Side-chain replacements in a nanobody directed at a Niabella DUF3806 protein

A phenylalanine on a helix lay at the centre of the site, with other aromatic rings beside it and acidic side chains on its flanks. The target was a DUF3806 domain-containing protein from Niabella, possibly a single domain of it, and the binder was a nanobody. All structures and changes in binding described here were computed, and none was measured.

Target sequence: MDIEIISSEEQAEITALNKAFLEENSAAGKEAILSAVYRSVDLLKHAALSADELNDRCFKTGAAYGTLIRSAFGWDWFKIKNNNQFAYAVCTPGLSYGIQVFHYFNLLLTTDKVNNTVLLFNMIRDLNDPAGNKPITFLV

Starting nanobody: QVQLQESGGGLVQAGGSLRLSCVASGRSIFFMRTVWFRQAPGKERKFVAAIGLSFENYAESVKGRFTISRDNAKNTVHLQMNSLKPEDTAVYYCHSRFISGSTEYWGKGTQVTVSS

Structure prediction before any mutation:
């Protein structure tokens, strides 16, 4: 498993998606952004959306949630490579924990998974993050 | 700034298989919606298959025979074409668009010819 900080080009993609989310929801500040993420998931679970619309929402909401975690807790964006598979995640500075935010919102919007976005955000505030050789733990 | 290069086309007998590849350069295909189109001589381009983060869609005429897939590590989208028929003969084009914007990219196409 290889874990690399994302490139400037990849960061630009995520920044653009986050900006689109913030503009669409008129959200500014940590509490408003978290509330907008929660409401977006709750509303979209009840909406009849096309595959393209669900896809777009997963990217935008995931980028916003990950960016919020980065700004609130000092996590950062990484790409994770494993046997021709890879994902983007926000990870703790010591790489003890990560959240694959795009996969997480895909599950929230396409399955019966409970909308625990606020609970997860509050839980990760207090995680221990010792630097070491342990494999990273993905929280979702 | 993004270039798409198709490969894997050629001549094949009816019932045979081909695997097309679309390699993107410059930016990550993970943040793109990618579509295969095909154009037969004298016809308009037609949708074949699309892939995004969580979905795959197929034209009715290719369902069960064609499979679209993505290899993010190689920045490549594949189209596996099985049980090929003469009516699948066309130039196949890779098209991509970033989710965050409106810029579209097209490859130059790859010829697929299916003989009886």

Numbering runs sequentially along each chain and follows no antibody scheme. The central residue, target Phe59, was contacted by the binder's Phe30 and Phe31 in CDR1, Leu53 in CDR2 and Ile99 in CDR3. Every replacement was made in the binder, and each candidate was compared with the parent, the best design up to that point.

1. With Ser28 to Pro in CDR1 and Ile99 to Val in CDR3, predicted affinity rose. The serine had hydrogen-bonded to target Tyr88, whereas the proline lay against target Glu10 and Glu13 and may have stiffened the loop. The shorter valine kept the isoleucine's contacts with target Leu17, Asp56 and Phe59 and added Lys60. Neither replacement could be credited alone, and both passed into the new parent.

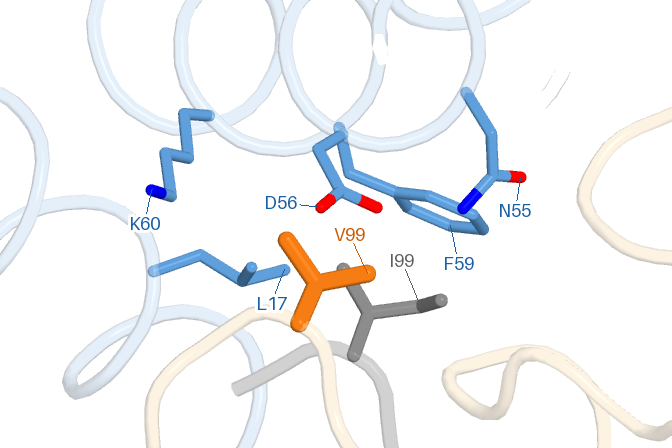
Ile99 to Val beside target Leu17, Asp56, Phe59 and Lys60, with the old side chain gray, the new one orange and target residues blue. Each close-up shows one of several predicted models, with close polar atoms joined by dashes; the text goes by what most predictions agree on, which may be fewer bonds.

2. Phe31 to Gly in CDR1, together with Arg97 to Ile in CDR3, lowered predicted affinity sharply. The phenylalanine had lain among target Glu13, Ile14, Leu17, Phe59, Tyr88 and Phe102, and the arginine had formed a salt bridge with target Asp56. The candidate could not be placed reliably, but glycine would presumably leave that largely hydrophobic hollow empty, and isoleucine offers no charge.

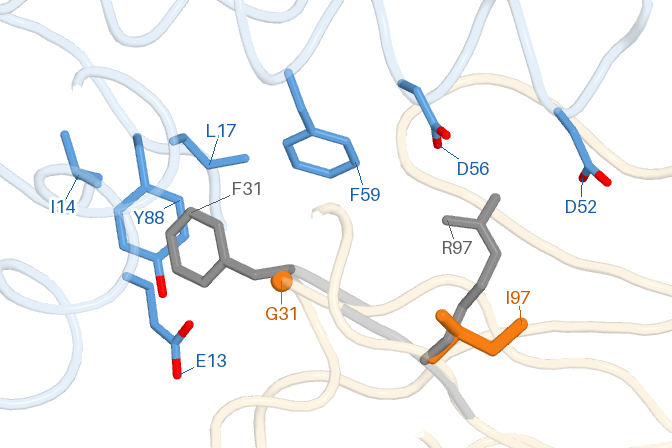
Phe31 to Gly and Arg97 to Ile, laid onto the parent's pose, near target Leu17, Asp56, Phe59 and Tyr88.

3. A large fall in predicted affinity followed Arg33 to Met in CDR1 and Arg97 to Tyr. The arginines had formed salt bridges with target Asp52 and Asp56, respectively. The methionine only grazed the target, while the tyrosine hydrogen-bonded to Asp52. Removing both positive charges from opposite this acidic patch was a plausible cause.

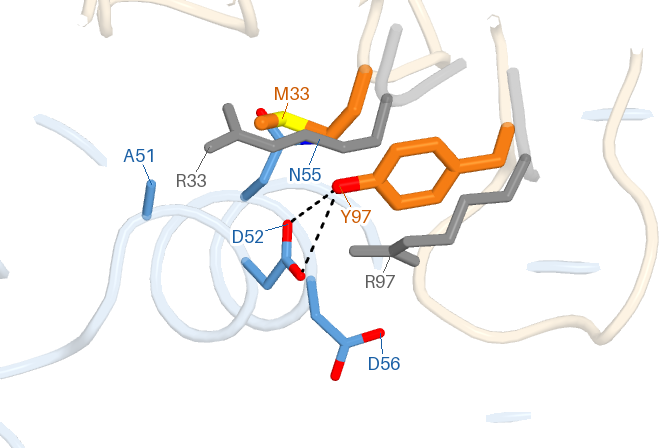
Arg33 to Met and Arg97 to Tyr opposite target Asp52, Asn55 and Asp56.

4. Predicted affinity fell steeply for Phe31 to Pro combined with Gly52 to Tyr in CDR2. Of the phenylalanine's partners, the proline retained only target Tyr88. The tyrosine, where glycine had made little contact, reached target Phe59 and hydrogen-bonded to the backbone of target Asn55. The binder shifted, however, and its Phe30 left Phe59, suggesting that a ring added elsewhere did not make up for the vacated hollow.

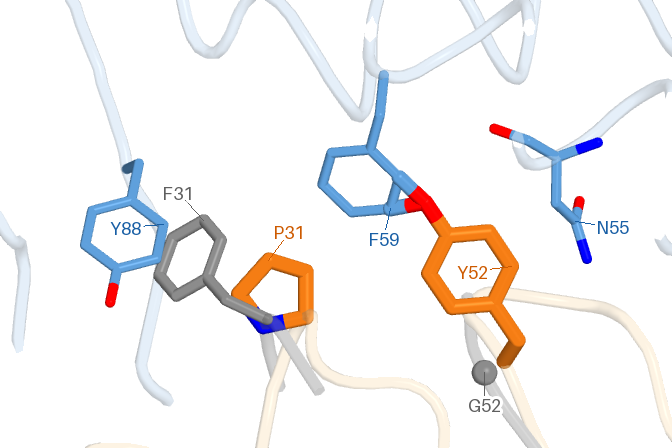
Phe31 to Pro and Gly52 to Tyr near target Asn55, Phe59 and Tyr88, with the parent laid onto the new pose.

5. The CDR2 pair Gly52 to Thr and Leu53 to Ser left predicted affinity far below the parent's. Both new residues hydrogen-bonded to target Asn55, but the serine kept only Phe59 from the leucine's nonpolar contacts with target Cys58, Phe59 and Phe102. The added polar bonds were apparently poor compensation for lost hydrophobic cover, although the threonine may also have strained the loop.

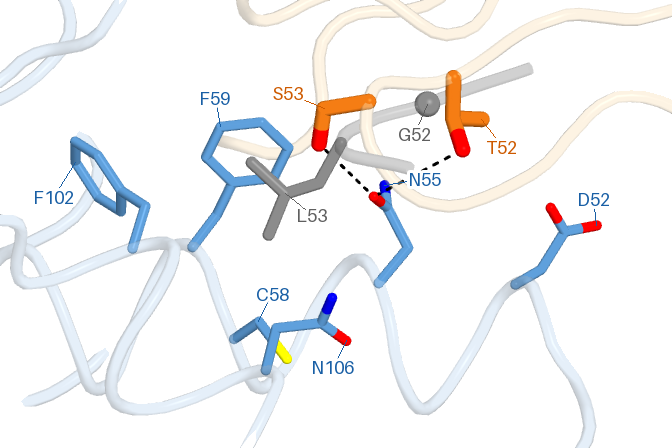
Leu53 to Ser and Gly52 to Thr beside target Asn55, Cys58, Phe59 and Phe102.

6. When Arg33 to Ser was paired with Ser100 to Arg in CDR3, predicted affinity fell. At position 33, the salt bridge to target Asp52 became a hydrogen bond, and binder Arg97 took up a bridge to that aspartate. Ser100 had rested against target Ala16 and Leu17, but the long arginine touched only Ala16 and found no acidic partner, so it may have suited this nonpolar surface poorly.

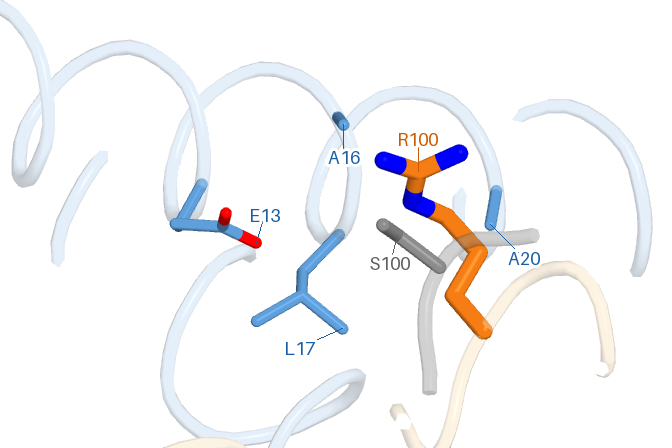
Ser100 to Arg near target Glu13, Ala16 and Leu17.

7. Leu53 to Phe, with Phe98 to Ala in CDR3, left predicted affinity essentially unchanged. The new ring kept the backbone hydrogen bond to target Asn55 and the contacts with target Phe59 and Phe102, trading Cys58 for His103 and Asn106. The alanine gave up a contact with target Glu13. Position 53 seemed to accommodate a larger hydrophobic group, but neither replacement was retained.

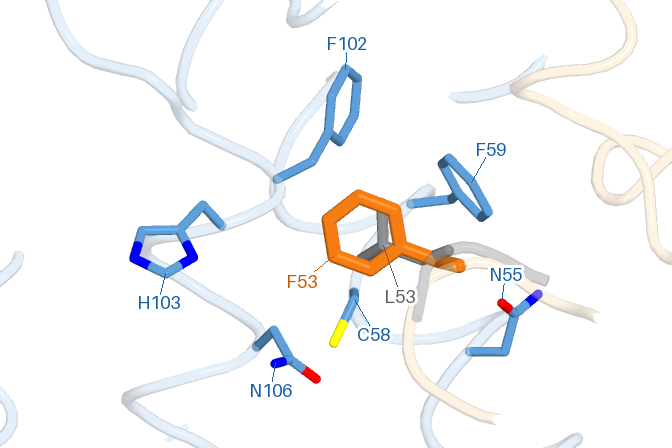
Leu53 to Phe among target Cys58, Phe59, Phe102, His103 and Asn106.

8. Predicted affinity declined with Phe30 to Tyr and Ser100 to Asp. The tyrosine met the same target rings as before, Phe59, Tyr88 and Phe102, whereas the aspartate lost the serine's contacts with target Ala16 and Leu17. A carboxylate near target Glu13 may have been repelled, though a cost of burying the tyrosine hydroxyl could not be excluded.

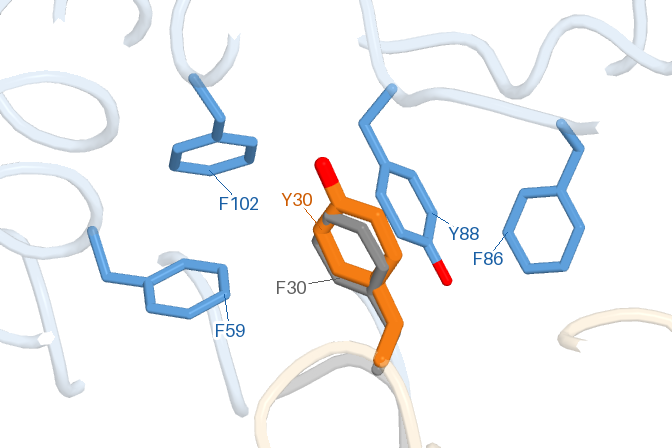
Phe30 to Tyr beside target Phe59, Phe86, Tyr88 and Phe102.

9. The CDR1 replacements Arg27 to Pro and Arg33 to Tyr reduced predicted affinity. Salt bridges to target Glu13 and Asp52 disappeared together. The proline made no lasting contact, and the tyrosine lay against target Asp52 and Asn55 without hydrogen-bonding to either. Weaker complementarity to the acidic flanks offered a reasonable explanation.

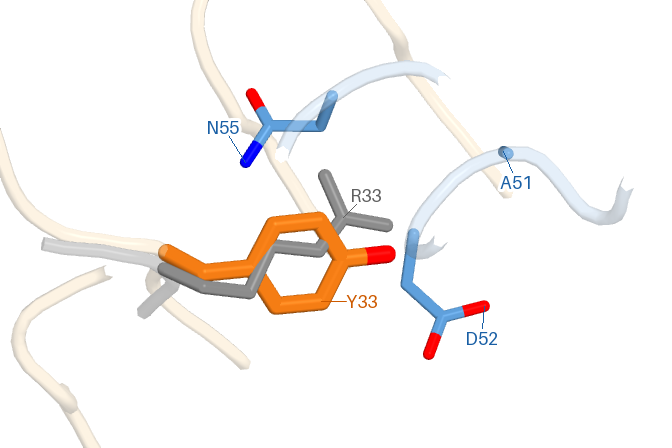
Arg33 to Tyr near target Ala51, Asp52 and Asn55.

10. For Phe31 to Leu with Leu53 to Ile, the drop in predicted affinity was large. Both original residues had covered target Phe59 and Phe102, and no dependable arrangement emerged without them. Since both replacements were nonpolar, shape probably mattered, because leucine lacks the broad face of a ring and isoleucine branches closer to the backbone.

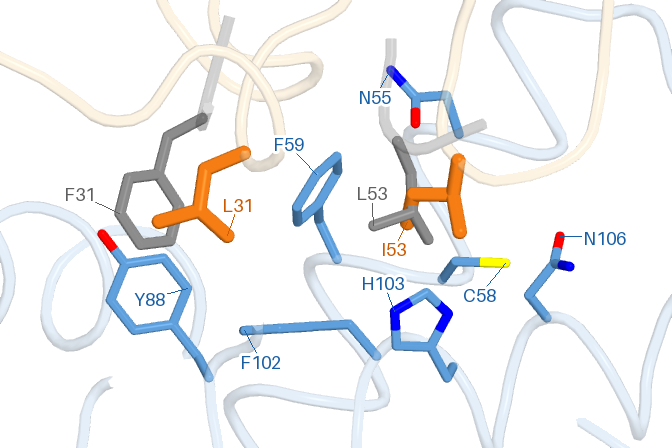
Phe31 to Leu and Leu53 to Ile, with target Asn55, Phe59, Tyr88 and Phe102.

11. Phe55 to Tyr in CDR2, accompanied by Phe98 to Ala, raised predicted affinity. Phe55 had touched target Leu54, Asn55, Cys58, Asn106 and Thr110, while the tyrosine lay against target Ala51 and Asn55. The alanine again lost touch with target Glu13, and binder Pro28 reached target Glu9. These contacts did not readily explain the gain. Both replacements were carried into the next parent.

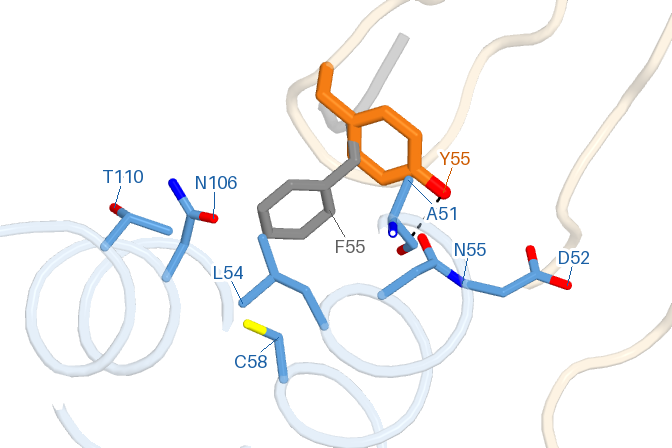
Phe55 to Tyr among target Ala51, Leu54, Asn55, Cys58 and Thr110.

12. Introducing Phe31 to Trp and Leu53 to Arg brought predicted affinity down. The tryptophan kept all the phenylalanine's partners, but binder Pro28 came away from target Glu9, Glu10 and Glu13, perhaps displaced by the larger ring. The arginine exchanged target Cys58 for His103 and put a charge beside target Phe59 and Phe102 without forming a salt bridge, which may also have been costly.

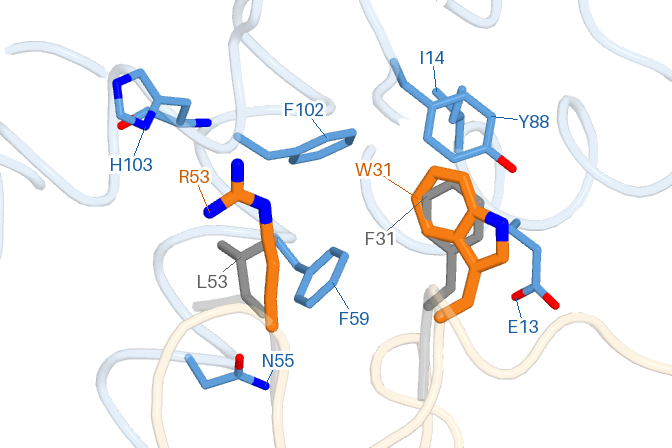
Phe31 to Trp and Leu53 to Arg near target Glu13, Phe59, Phe102 and His103.

13. Predicted affinity fell a long way with Pro28 to Ser and Phe30 to Leu. The restored serine only brushed target Glu13 and Tyr88, where proline had lain along target Glu9, Glu10 and Glu13. The leucine kept target Tyr88 and gained Phe86 but lost Phe59 and Phe102. CDR1 thus appeared to have loosened from both the acidic helix and the aromatic centre.

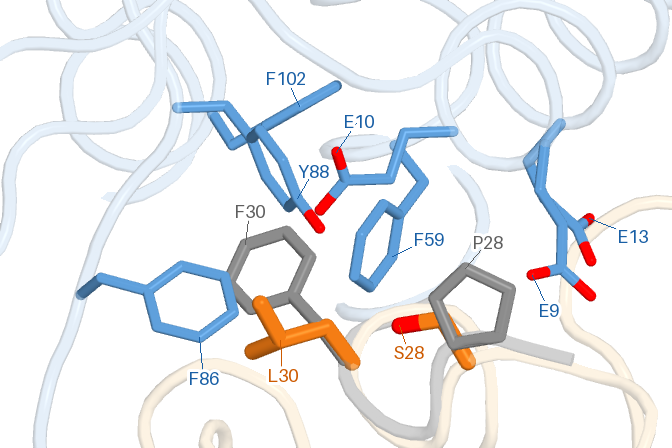
Phe30 to Leu and Pro28 to Ser near target Glu10, Glu13, Phe59, Phe86 and Tyr88.

14. Pro28 to Arg and Arg97 to Asn together gave a lower predicted affinity. Despite the neighbouring glutamates, the new arginine formed no salt bridge and touched only target Glu10. The asparagine had no stable partner, whereas Arg97 in this parent had bridged target Asp52 and Asp56. Positive charge seemed of little use unless it was positioned to pair.

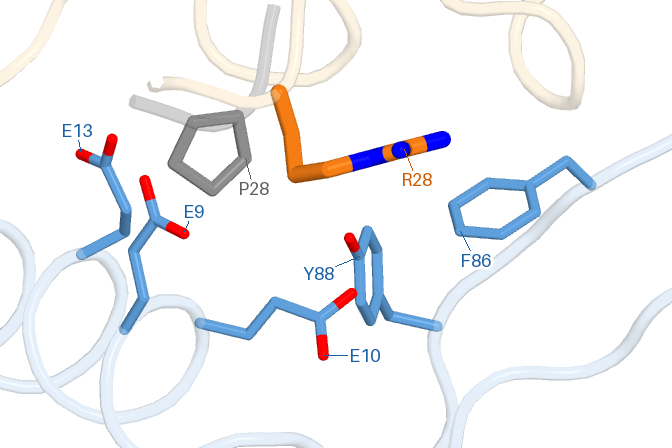
Pro28 to Arg beside target Glu9, Glu10 and Glu13.

15. With Phe31 to Lys and Leu53 to Met, predicted affinity fell heavily. The modelled placement was too uncertain for new contacts to be assigned. Methionine preserves the leucine's nonpolar character, so the likelier cause was a charged, flexible lysine in the hollow lined by target Ile14, Leu17 and Phe59, although the pairing could not establish this.

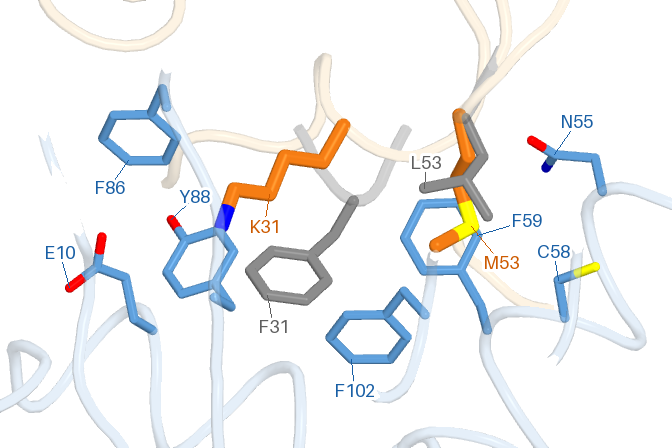
Phe31 to Lys and Leu53 to Met, laid onto the parent's pose, near target Phe59, Tyr88 and Phe102.

16. Predicted affinity held roughly steady after Arg33 to Asn and Tyr55 to Gln. The asparagine replaced the salt bridge to target Asp52 with hydrogen bonds to target Asn55 and Asp56. The glutamine left target Ala51 and Asn55 and hydrogen-bonded to Asn106. Neutral polar groups could apparently serve at this edge, but the parent was kept.

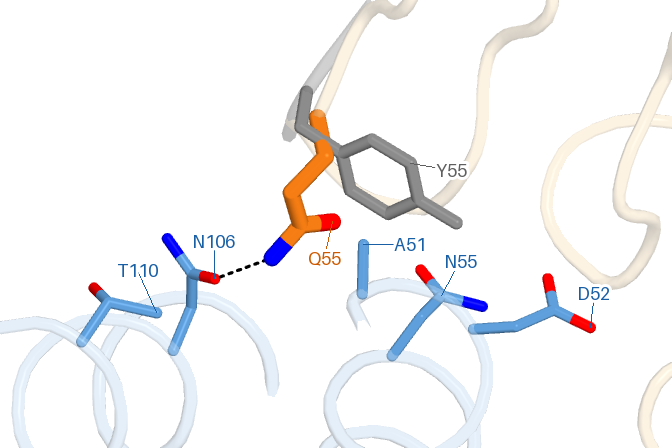
Tyr55 to Gln near target Ala51, Asn55 and Asn106.

17. Arg33 to Thr, combined with Gly101 to Thr in CDR3, increased predicted affinity. Thr33 gave up the salt bridge to target Asp52 and hydrogen-bonded to target Asn55. Binder Tyr55 gained a hydrogen bond to target Asp52, and binder Ser100 one to target Glu13. Position 101 made no persistent contact before or after, so any contribution was presumably indirect, perhaps through loop shape. The candidate became the parent with both threonines.

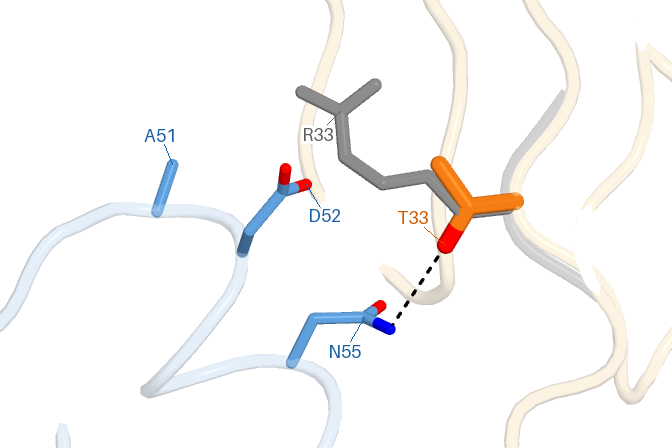
Arg33 to Thr beside target Ala51, Asp52 and Asn55.

18. Phe31 to Tyr with Val99 to Ile caused predicted affinity to fall. The tyrosine kept the phenylalanine's partners except target Glu10, the isoleucine met target Leu17, Asp56 and Phe59 as valine had, and binder Leu53 lost target Cys58. So similar an interface explained little, though a buried hydroxyl or an extra methyl group may have crowded the centre.

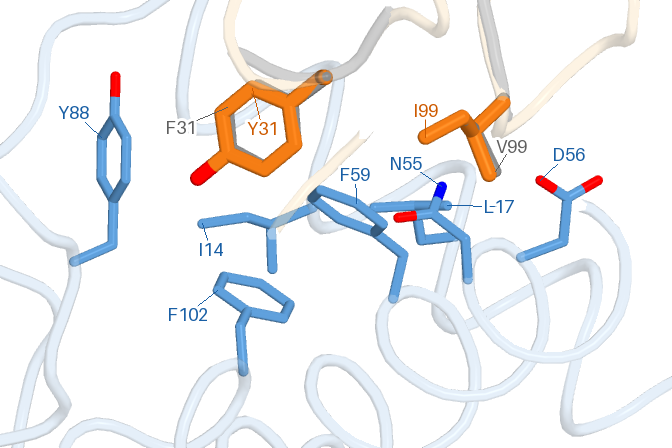
Phe31 to Tyr and Val99 to Ile among target Ile14, Leu17, Asp56, Phe59 and Tyr88.

The best design was candidate 17, which differed from the start by Ser28 to Pro, Arg33 to Thr, Phe55 to Tyr, Phe98 to Ala, Ile99 to Val and Gly101 to Thr. Its interface was modelled with confidence, and its predicted affinity was far above that of the starting nanobody.

Final sequence: QVQLQESGGGLVQAGGSLRLSCVASGRPIFFMTTVWFRQAPGKERKFVAAIGLSYENYAESVKGRFTISRDNAKNTVHLQMNSLKPEDTAVYYCHSRAVSTSTEYWGKGTQVTVSS

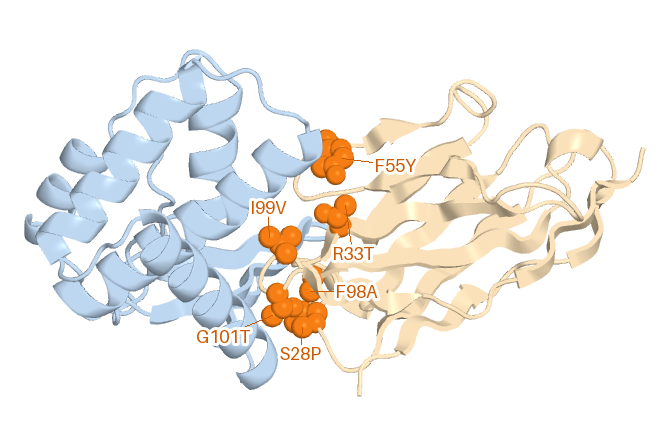
The whole final complex, with the target pale blue, the binder pale orange and side chains that differ from the start as orange spheres.

Because replacements came in pairs, individual preferences remained inferences. The predictions favored hydrophobic cover over target Phe59, Tyr88 and Phe102, supplied by phenylalanines at binder positions 30 and 31, leucine or possibly phenylalanine at 53, and a compact valine at 99. Every candidate that altered Phe31 lost predicted affinity, and the losses were smaller when an aromatic ring remained.

Around this centre, the predictions favored binder Arg27 paired with target Glu13, Arg97 paired with target Asp56, and Pro28 along the glutamate-bearing helix. Position 33 did not need a charge, and was best served by a small polar residue bonding to target Asn55, with binder Tyr55 bonding to target Asp52. They argued against shrinking or charging the hydrophobic residues at the centre, adding hydroxyls to the CDR1 rings, enlarging binder Gly52, and putting either charge in place of binder Ser100.